Biochemist: The target is a type II toxin-antitoxin system PemK/MazF family toxin from unclassified Opitutaceae.

Target sequence: MTNTTLRQWDIVKVRINSEDKDEHHAVIISPKEYSESDKAHRLNVLYCTSKRPAIPAQEDEVLLNGADGLDRLTLVCCSFMYVIPRARISSITGRVALARQQAIRRKITAAFRL

Starting nanobody, numbered sequentially: QVQLQESGGGLVQAGGSLRLSCAASGNTGSIYGMGWYRQAPGKEREFVASIYGEDEIYYADSVKGRFTISRDNAKNTVYLQMNSLKPEDTAVYYCAVMVYNSRSSDYRFKYWGQGTQVTVSS

The two are predicted to dock like this:
């Protein structure tokens, strides 16, 4: 559990559920008013995986890298949105750079036909 | 294991240029990519540039347009051409090698050089 302010586009480590022994990365997409409030107990995130990433990224994926603060190649799955308890976030590991924020916005829009 | 040897650091005036080199040796067949990080006194190490796979190139926003990463695959060597240098570029520059980690099934920077000092005076 972190008491650090969480911001939209932060890359965090999280367990998806309480029985999952492994953490993985997720991108916070909850807006500033929600994510930076210490009273918001849940946040919207996009699932990330670094396990055997398909390179190049598929249509609903964006590749994150060192420019985003990560030490490993990591795919953001833009169609894979979760609501997680804030308490399940263990650390902030990076922040999505502006260019990839724009790409993620476009791929979320496409994935949900908005 | 992969061993890394950086060279090309030094003292330069603002607006000047330097070219860093990093040669990899050892188990070079495992190398997927190479990159550069830097660490200024009192600051956390930060990403500078990387090149991996089929020439996928990335830069930190702070260096984009001024720095150019390239590699010579035959020599397992990565280069960082640094132009229009500013005092805030002063740091120890570290070379890093990305490999596939079979235990965790991911691609990560695992091997690091000892660093080369770049100092930019105004």

Structural biologist: All structures and binding effects here are computed predictions, not experimental findings.

Biochemist: The first variant is Y32R+Y59P+D106T. Binder Y32, in CDR1, rests against target I55 and L73. In CDR2, Y59 grazes target A67, and in CDR3, D106 contacts target S50 and forms a salt bridge with target R72. What happens?

Structural biologist: The combination is predicted to be beneficial and becomes the best design so far. R32 keeps the contact with target I55 but loses L73, P59 still grazes A67, and T106 stays against S50 without the salt bridge. These contacts don't explain the gain, and no single edit can take the credit.

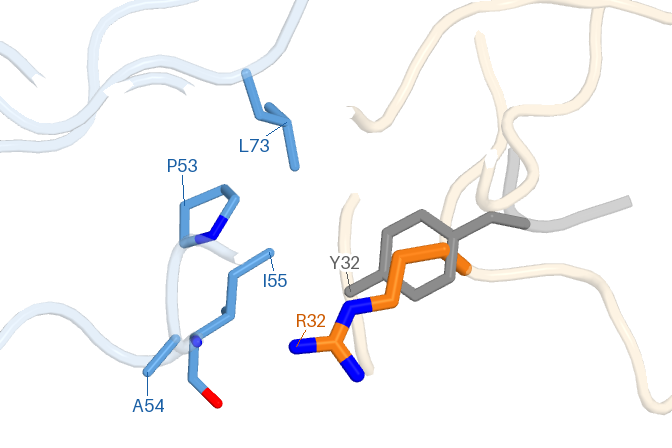
Y32R near target P53, I55 and L73, with the old side chain gray, the new one orange and target residues blue. These views use one predicted model apiece and draw its polar contacts as dashes; the description keeps to bonds found in a majority of the models.

Biochemist: On that background, what about P59V+S105V? Binder S105, in CDR3, makes a backbone-to-backbone hydrogen bond with target R52.

Structural biologist: Predicted affinity is much lower, and no reliable complex emerges. Valine could make the same backbone bond, so the cause may be an altered loop shape, from either its greasy branch or the loss of proline's rigidity.

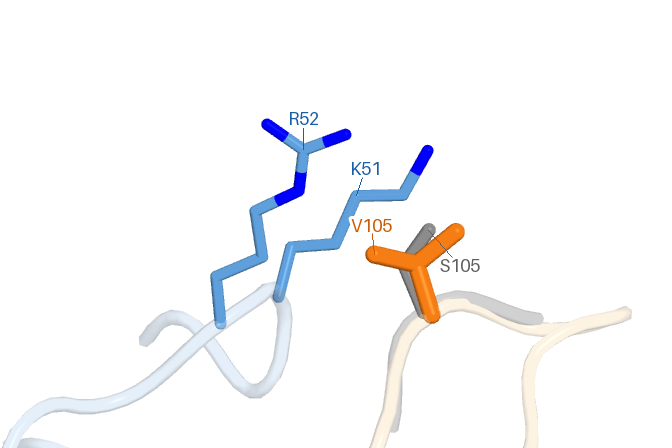
S105V beside target K51 and R52.

Biochemist: Next is Y58S+S105M+T106V. In the best design so far, CDR2's Y58 lies against target L63, N65 and R100, while S105 and T106 meet target R52 and S50.

Structural biologist: The calculation strongly disfavors it, leaving the binder's placement uncertain. Serine cannot cover the surface a tyrosine ring does, and both CDR3 edits remove hydroxyls beside polar target residues. Any of these could contribute.

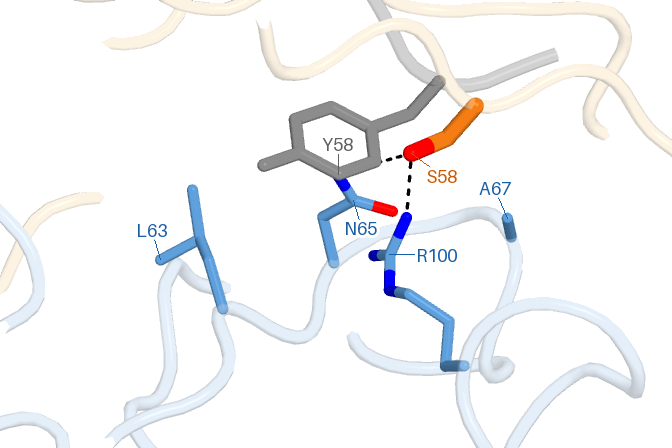
Y58S among target L63, N65, A67 and R100.

Biochemist: How about R32W+Y107F? R32 touches target I55. Y107, in CDR3, nestles against target P53 and L73 and bonds to L73 backbone to backbone.

Structural biologist: This pair is expected to reduce affinity sharply, with no dependable docking. Phenylalanine keeps the ring and loses only the hydroxyl, so either that group matters or the bulky tryptophan fits poorly at 32.

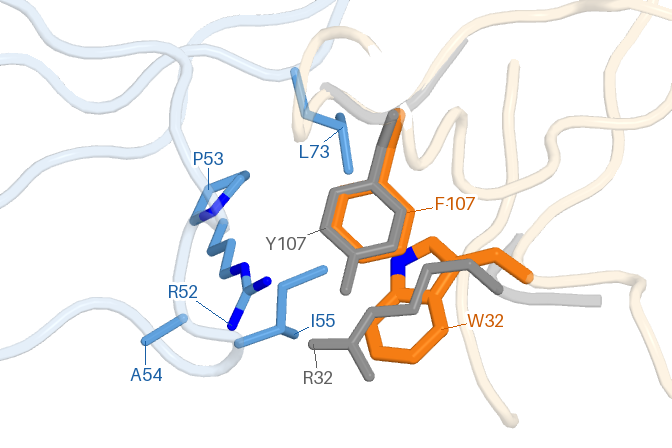
Y107F and R32W near target R52, P53, I55 and L73.

Biochemist: R32Y+M98R restores the tyrosine beside target I55 and changes the CDR3 methionine that touches target L73. How does it fare?

Structural biologist: It is predicted to be highly deleterious, and its contacts can't be assigned. Since the starting design docks with Y32, I suspect M98R more: it puts a charge against a hydrophobic leucine, near the target's positive R72.

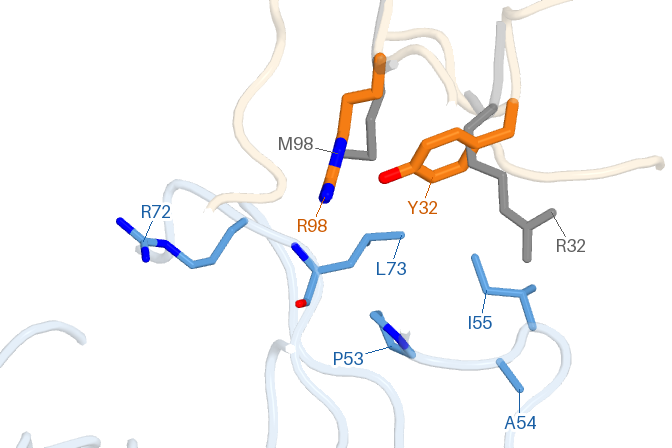
R32Y and M98R laid onto the earlier design's pose, near target I55, R72 and L73.

Biochemist: And R32Y+M98A+T106D? Those binder positions currently touch target I55, L73 and S50, respectively.

Structural biologist: Predicted affinity falls a long way, and the model finds no convincing fit. Two edits merely restore starting residues, which points toward alanine being too short to reach target L73. The restored residues might also suit P59 poorly.

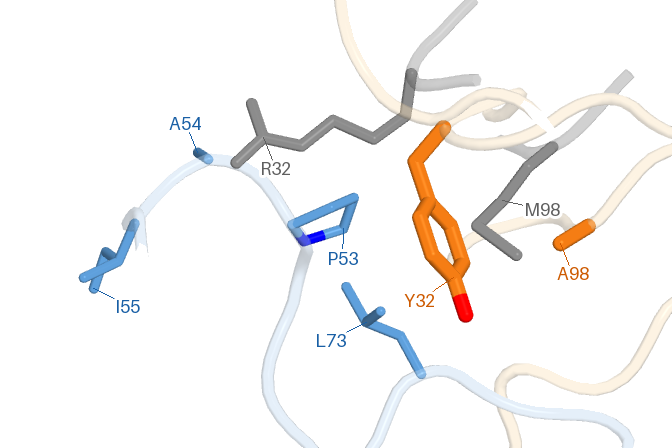
R32Y and M98A near target P53, I55 and L73.

Biochemist: Take P59I+M98N+Y107W. P59 is at the fringe by target A67, while M98 and Y107 both lean on target L73.

Structural biologist: These edits are predicted to be very harmful, with no trustworthy arrangement of the two proteins. A polar asparagine and a larger ring could both disturb the fit around target L73, though the lost proline is another candidate.

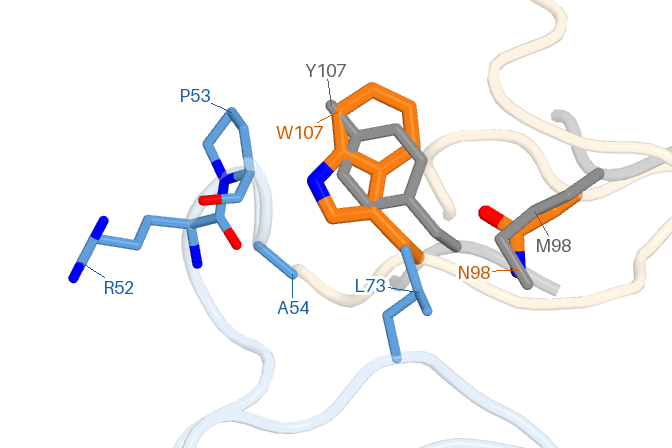
Y107W and M98N near target R52, P53 and L73.

Biochemist: What of R32N+Y58M+S105T? It changes the residues meeting target I55, the target's L63, N65 and R100 patch, and the backbone of target R52.

Structural biologist: It is heavily disfavored by the calculation, and the interface is unresolved. Asparagine has less reach than arginine, and methionine lacks tyrosine's flat face and hydroxyl. Serine to threonine is the mildest change chemically, but this variant can't separate them.

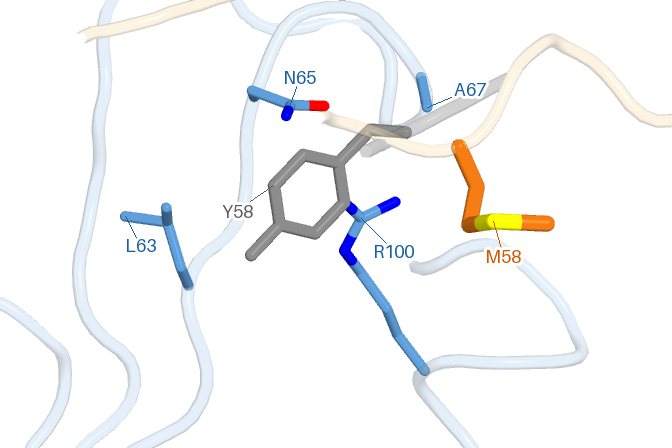
Y58M among target L63, N65, A67 and R100.

Biochemist: Now R32Y+M98R+S105D, at the positions touching target I55, L73 and R52. Does aspartate near that arginine change anything?

Structural biologist: Affinity is again expected to be far below the best design so far, without a credible complex. R32Y+M98R already fares badly, and aspartate offers no rescue. Position 105 meets target R52 through the backbone, so an opposite charge needn't find a partner.

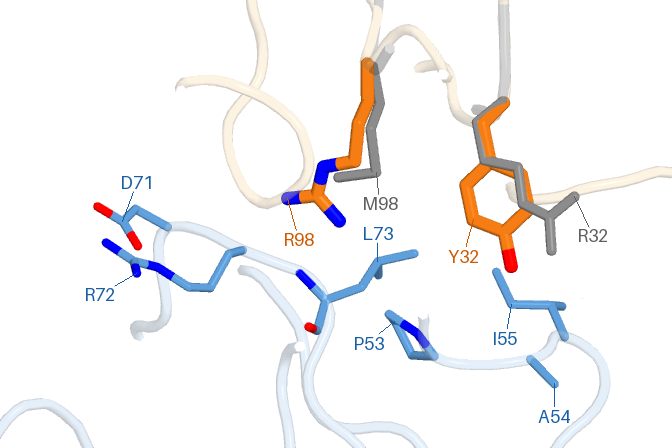
R32Y and M98R overlaid on the earlier design's pose, near target I55, D71, R72 and L73.

Biochemist: Consider R32K+Y58R+R108L. Besides R32 on target I55 and Y58 on target L63, N65 and R100, this involves CDR3's R108, which lies against target R72 despite their like charges.

Structural biologist: The set is predicted to be strongly deleterious and yields no clear binding mode. Leucine removes one like-charge pairing, but R58 may create another with target R100 while giving up the aromatic ring. Lysine may also be an imperfect substitute at 32.

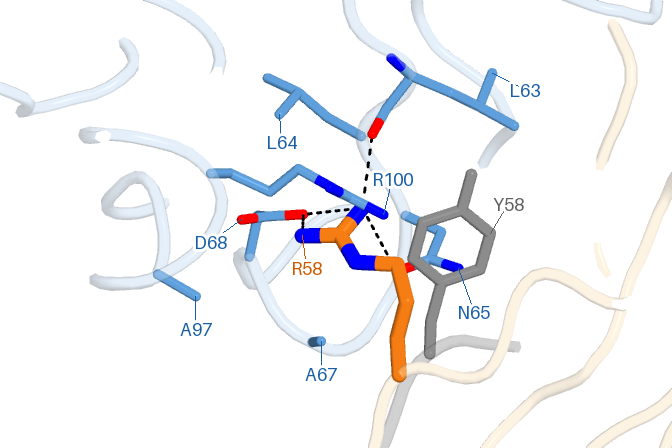
Y58R near target L63, N65, D68 and R100.

Biochemist: What about G33S+M98G+S105G? G33, in CDR1, has no lasting target contact, M98 touches target L73, and S105 bonds with target R52.

Structural biologist: Predicted affinity is far lower, and the binder has no well-defined position. Glycine removes the side chain against target L73, and the two new glycines probably loosen CDR3. The effect of G33S is unknown.

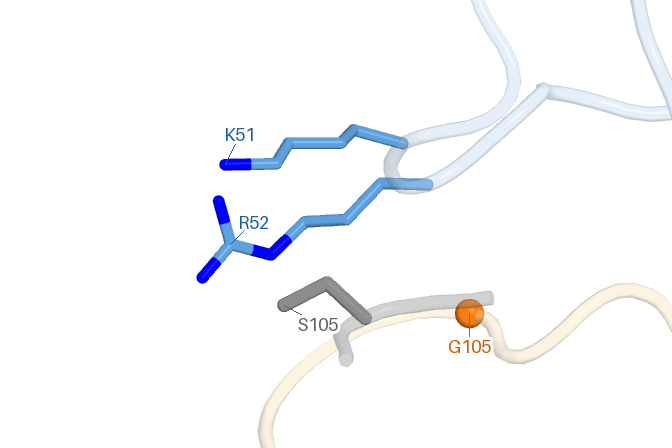
S105G laid onto the earlier design's pose, beside target K51 and R52.

Biochemist: Then there is S104Y+S105T. In CDR3, S104 only brushes target K51, and S105 has its backbone bond to target R52.

Structural biologist: This pair is expected to enhance affinity, so it joins Y32R+Y59P+D106T in the best design so far. T105 preserves the backbone bond, and Y104 adds a backbone hydrogen bond to target R52. Binder S102 gains one too, and binder Y52 now reaches target I55. The loop may be better seated, though either edit could be responsible. Evidently T105 is acceptable here, so the poor showing of R32N+Y58M+S105T more likely comes from its other edits.

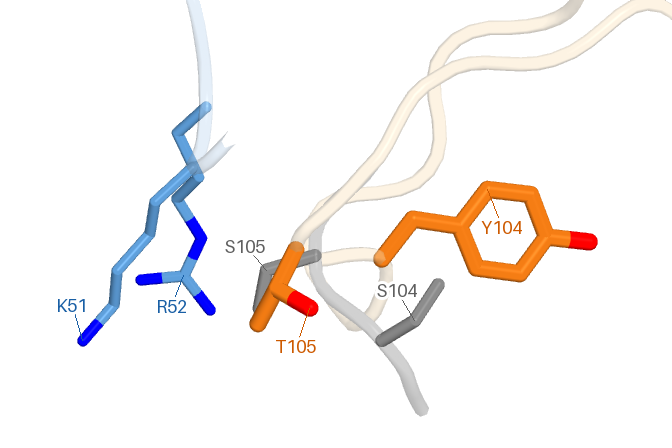
S105T and S104Y beside target K51 and R52.

Biochemist: From that design, what does Y104S+Y107K do? Y104 bonds to target R52. Y107 now lies against target R52, P53 and L73, keeping its backbone bond to L73.

Structural biologist: It is predicted to be very harmful, and the docking becomes unreliable. The reversion may undo the recent gain, while lysine replaces a broad ring with a flexible positive chain near target R52.

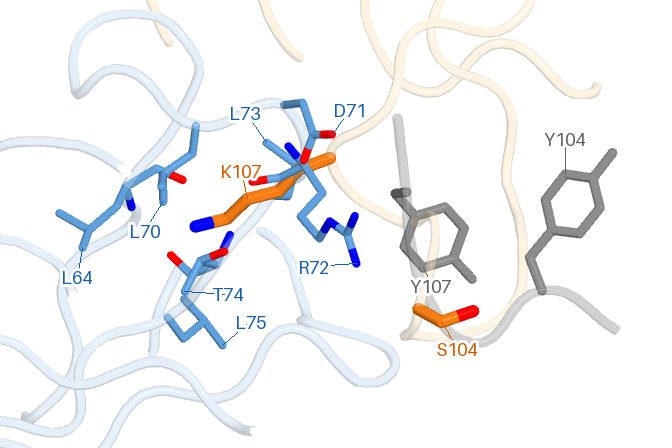
Y107K and Y104S placed on the earlier design's pose, near target D71, R72, L73 and L75.

Biochemist: P59Y+T105S restores two starting residues, at the positions skimming target A67 and bonding with target R52. What is the result?

Structural biologist: The calculation disfavors it by a wide margin, giving no firm placement. Both residues appear in earlier designs that dock, so context seems to matter. Y104 may need threonine beside it, or proline may support CDR2. Contacts alone don't settle it.

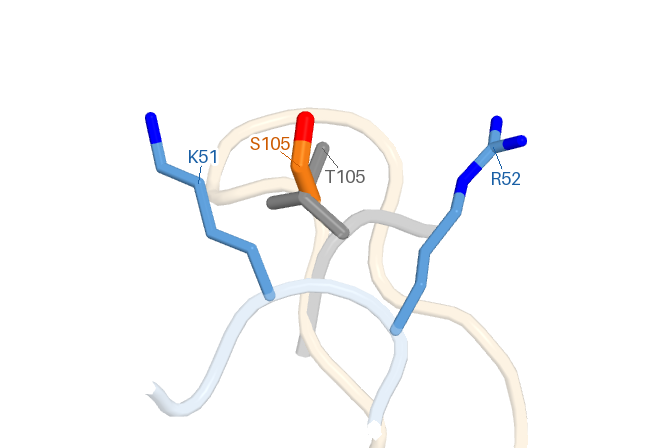
T105S beside target K51 and R52.

Biochemist: And T106D+R108G? T106 now touches target S50 and R72. R108 still lies against target R72 and also forms a salt bridge with target D71.

Structural biologist: Expect much lower affinity, with no interface that can be trusted. Aspartate might regain its salt bridge with target R72, but glycine gives up both the D71 pairing and the R72 contact. That loss plausibly outweighs any relief from charge repulsion.

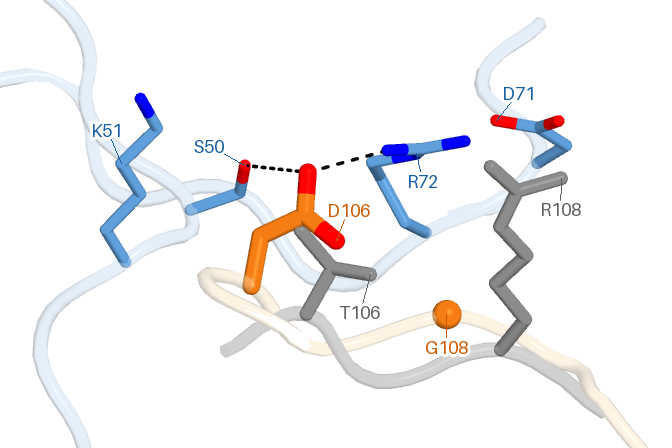
T106D and R108G near target S50, D71 and R72.

Biochemist: How does P59H+T105S+T106L do? P59 borders target A67, T105 bonds with target R52, and T106 sits against target S50 and R72.

Structural biologist: It is predicted to be severely deleterious, and no persuasive complex forms in the model. Leucine may be too large and greasy for that polar spot, but the variant also removes both P59 and T105, as P59Y+T105S does.

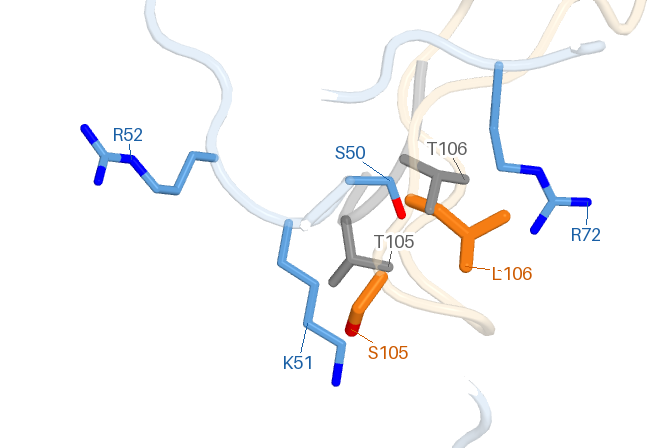
T105S and T106L near target S50, R52 and R72.

Biochemist: What about P59Y+T105N, again changing the light touch on target A67 and the residue bonded to target R52?

Structural biologist: Predicted affinity drops steeply, and the binding geometry stays uncertain. Asparagine does no evident good in place of serine alongside Y59. Losing threonine's branch could alter the loop, or the shared P59Y edit could explain both results.

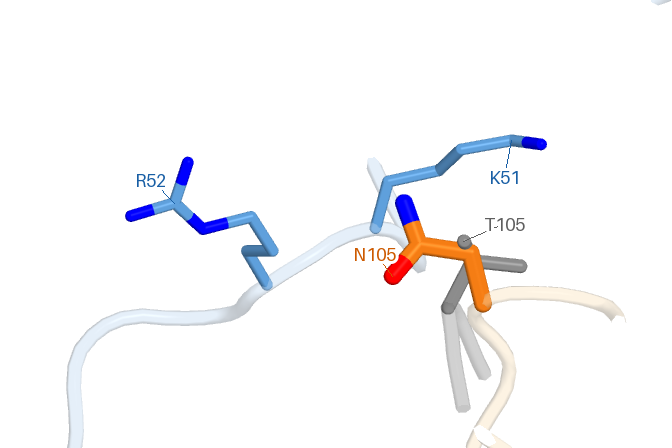
T105N beside target K51 and R52.

Biochemist: Which design comes out best overall?

Structural biologist: The one carrying Y32R+Y59P+S104Y+S105T+D106T. Its predicted affinity is far higher than the starting design's, and its interface is modelled with confidence. In it, binder R32 hydrogen-bonds to the backbone of target P53.

Final sequence: QVQLQESGGGLVQAGGSLRLSCAASGNTGSIRGMGWYRQAPGKEREFVASIYGEDEIYPADSVKGRFTISRDNAKNTVYLQMNSLKPEDTAVYYCAVMVYNSRYTTYRFKYWGQGTQVTVSS

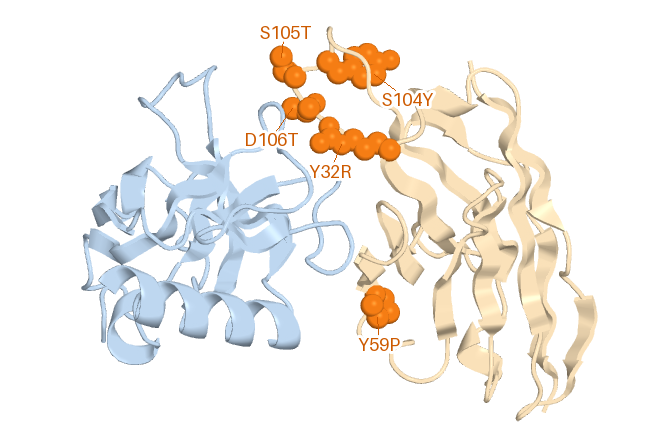
The whole final complex, with the target pale blue, the binder pale orange and side chains that differ from the start as orange spheres.

Biochemist: So what does this target want from a binder?

Structural biologist: The predictions favor a CDR3 that makes backbone hydrogen bonds to target R52 through binder S102, Y104 and T105, and to target L73 through Y107. Around target L73 they favor hydrophobic and aromatic cover from binder M98, Y107 and Y52. They also favor a small polar threonine at binder 106 and long positive side chains at 32 and 108, with R108 pairing with target D71. On the other flank, binder Y58 covers target L63, N65 and R100, framework F47 meets target G66 and A67, and proline is retained at 59.

The calculations argue against shrinking or charging binder 98, replacing the tyrosines at 58 and 107, or removing R108 just because it neighbors another arginine. Every variant that replaces P59 also fares badly, despite its slight contact. Since all edits come in combinations, these preferences are inferences about residues working together.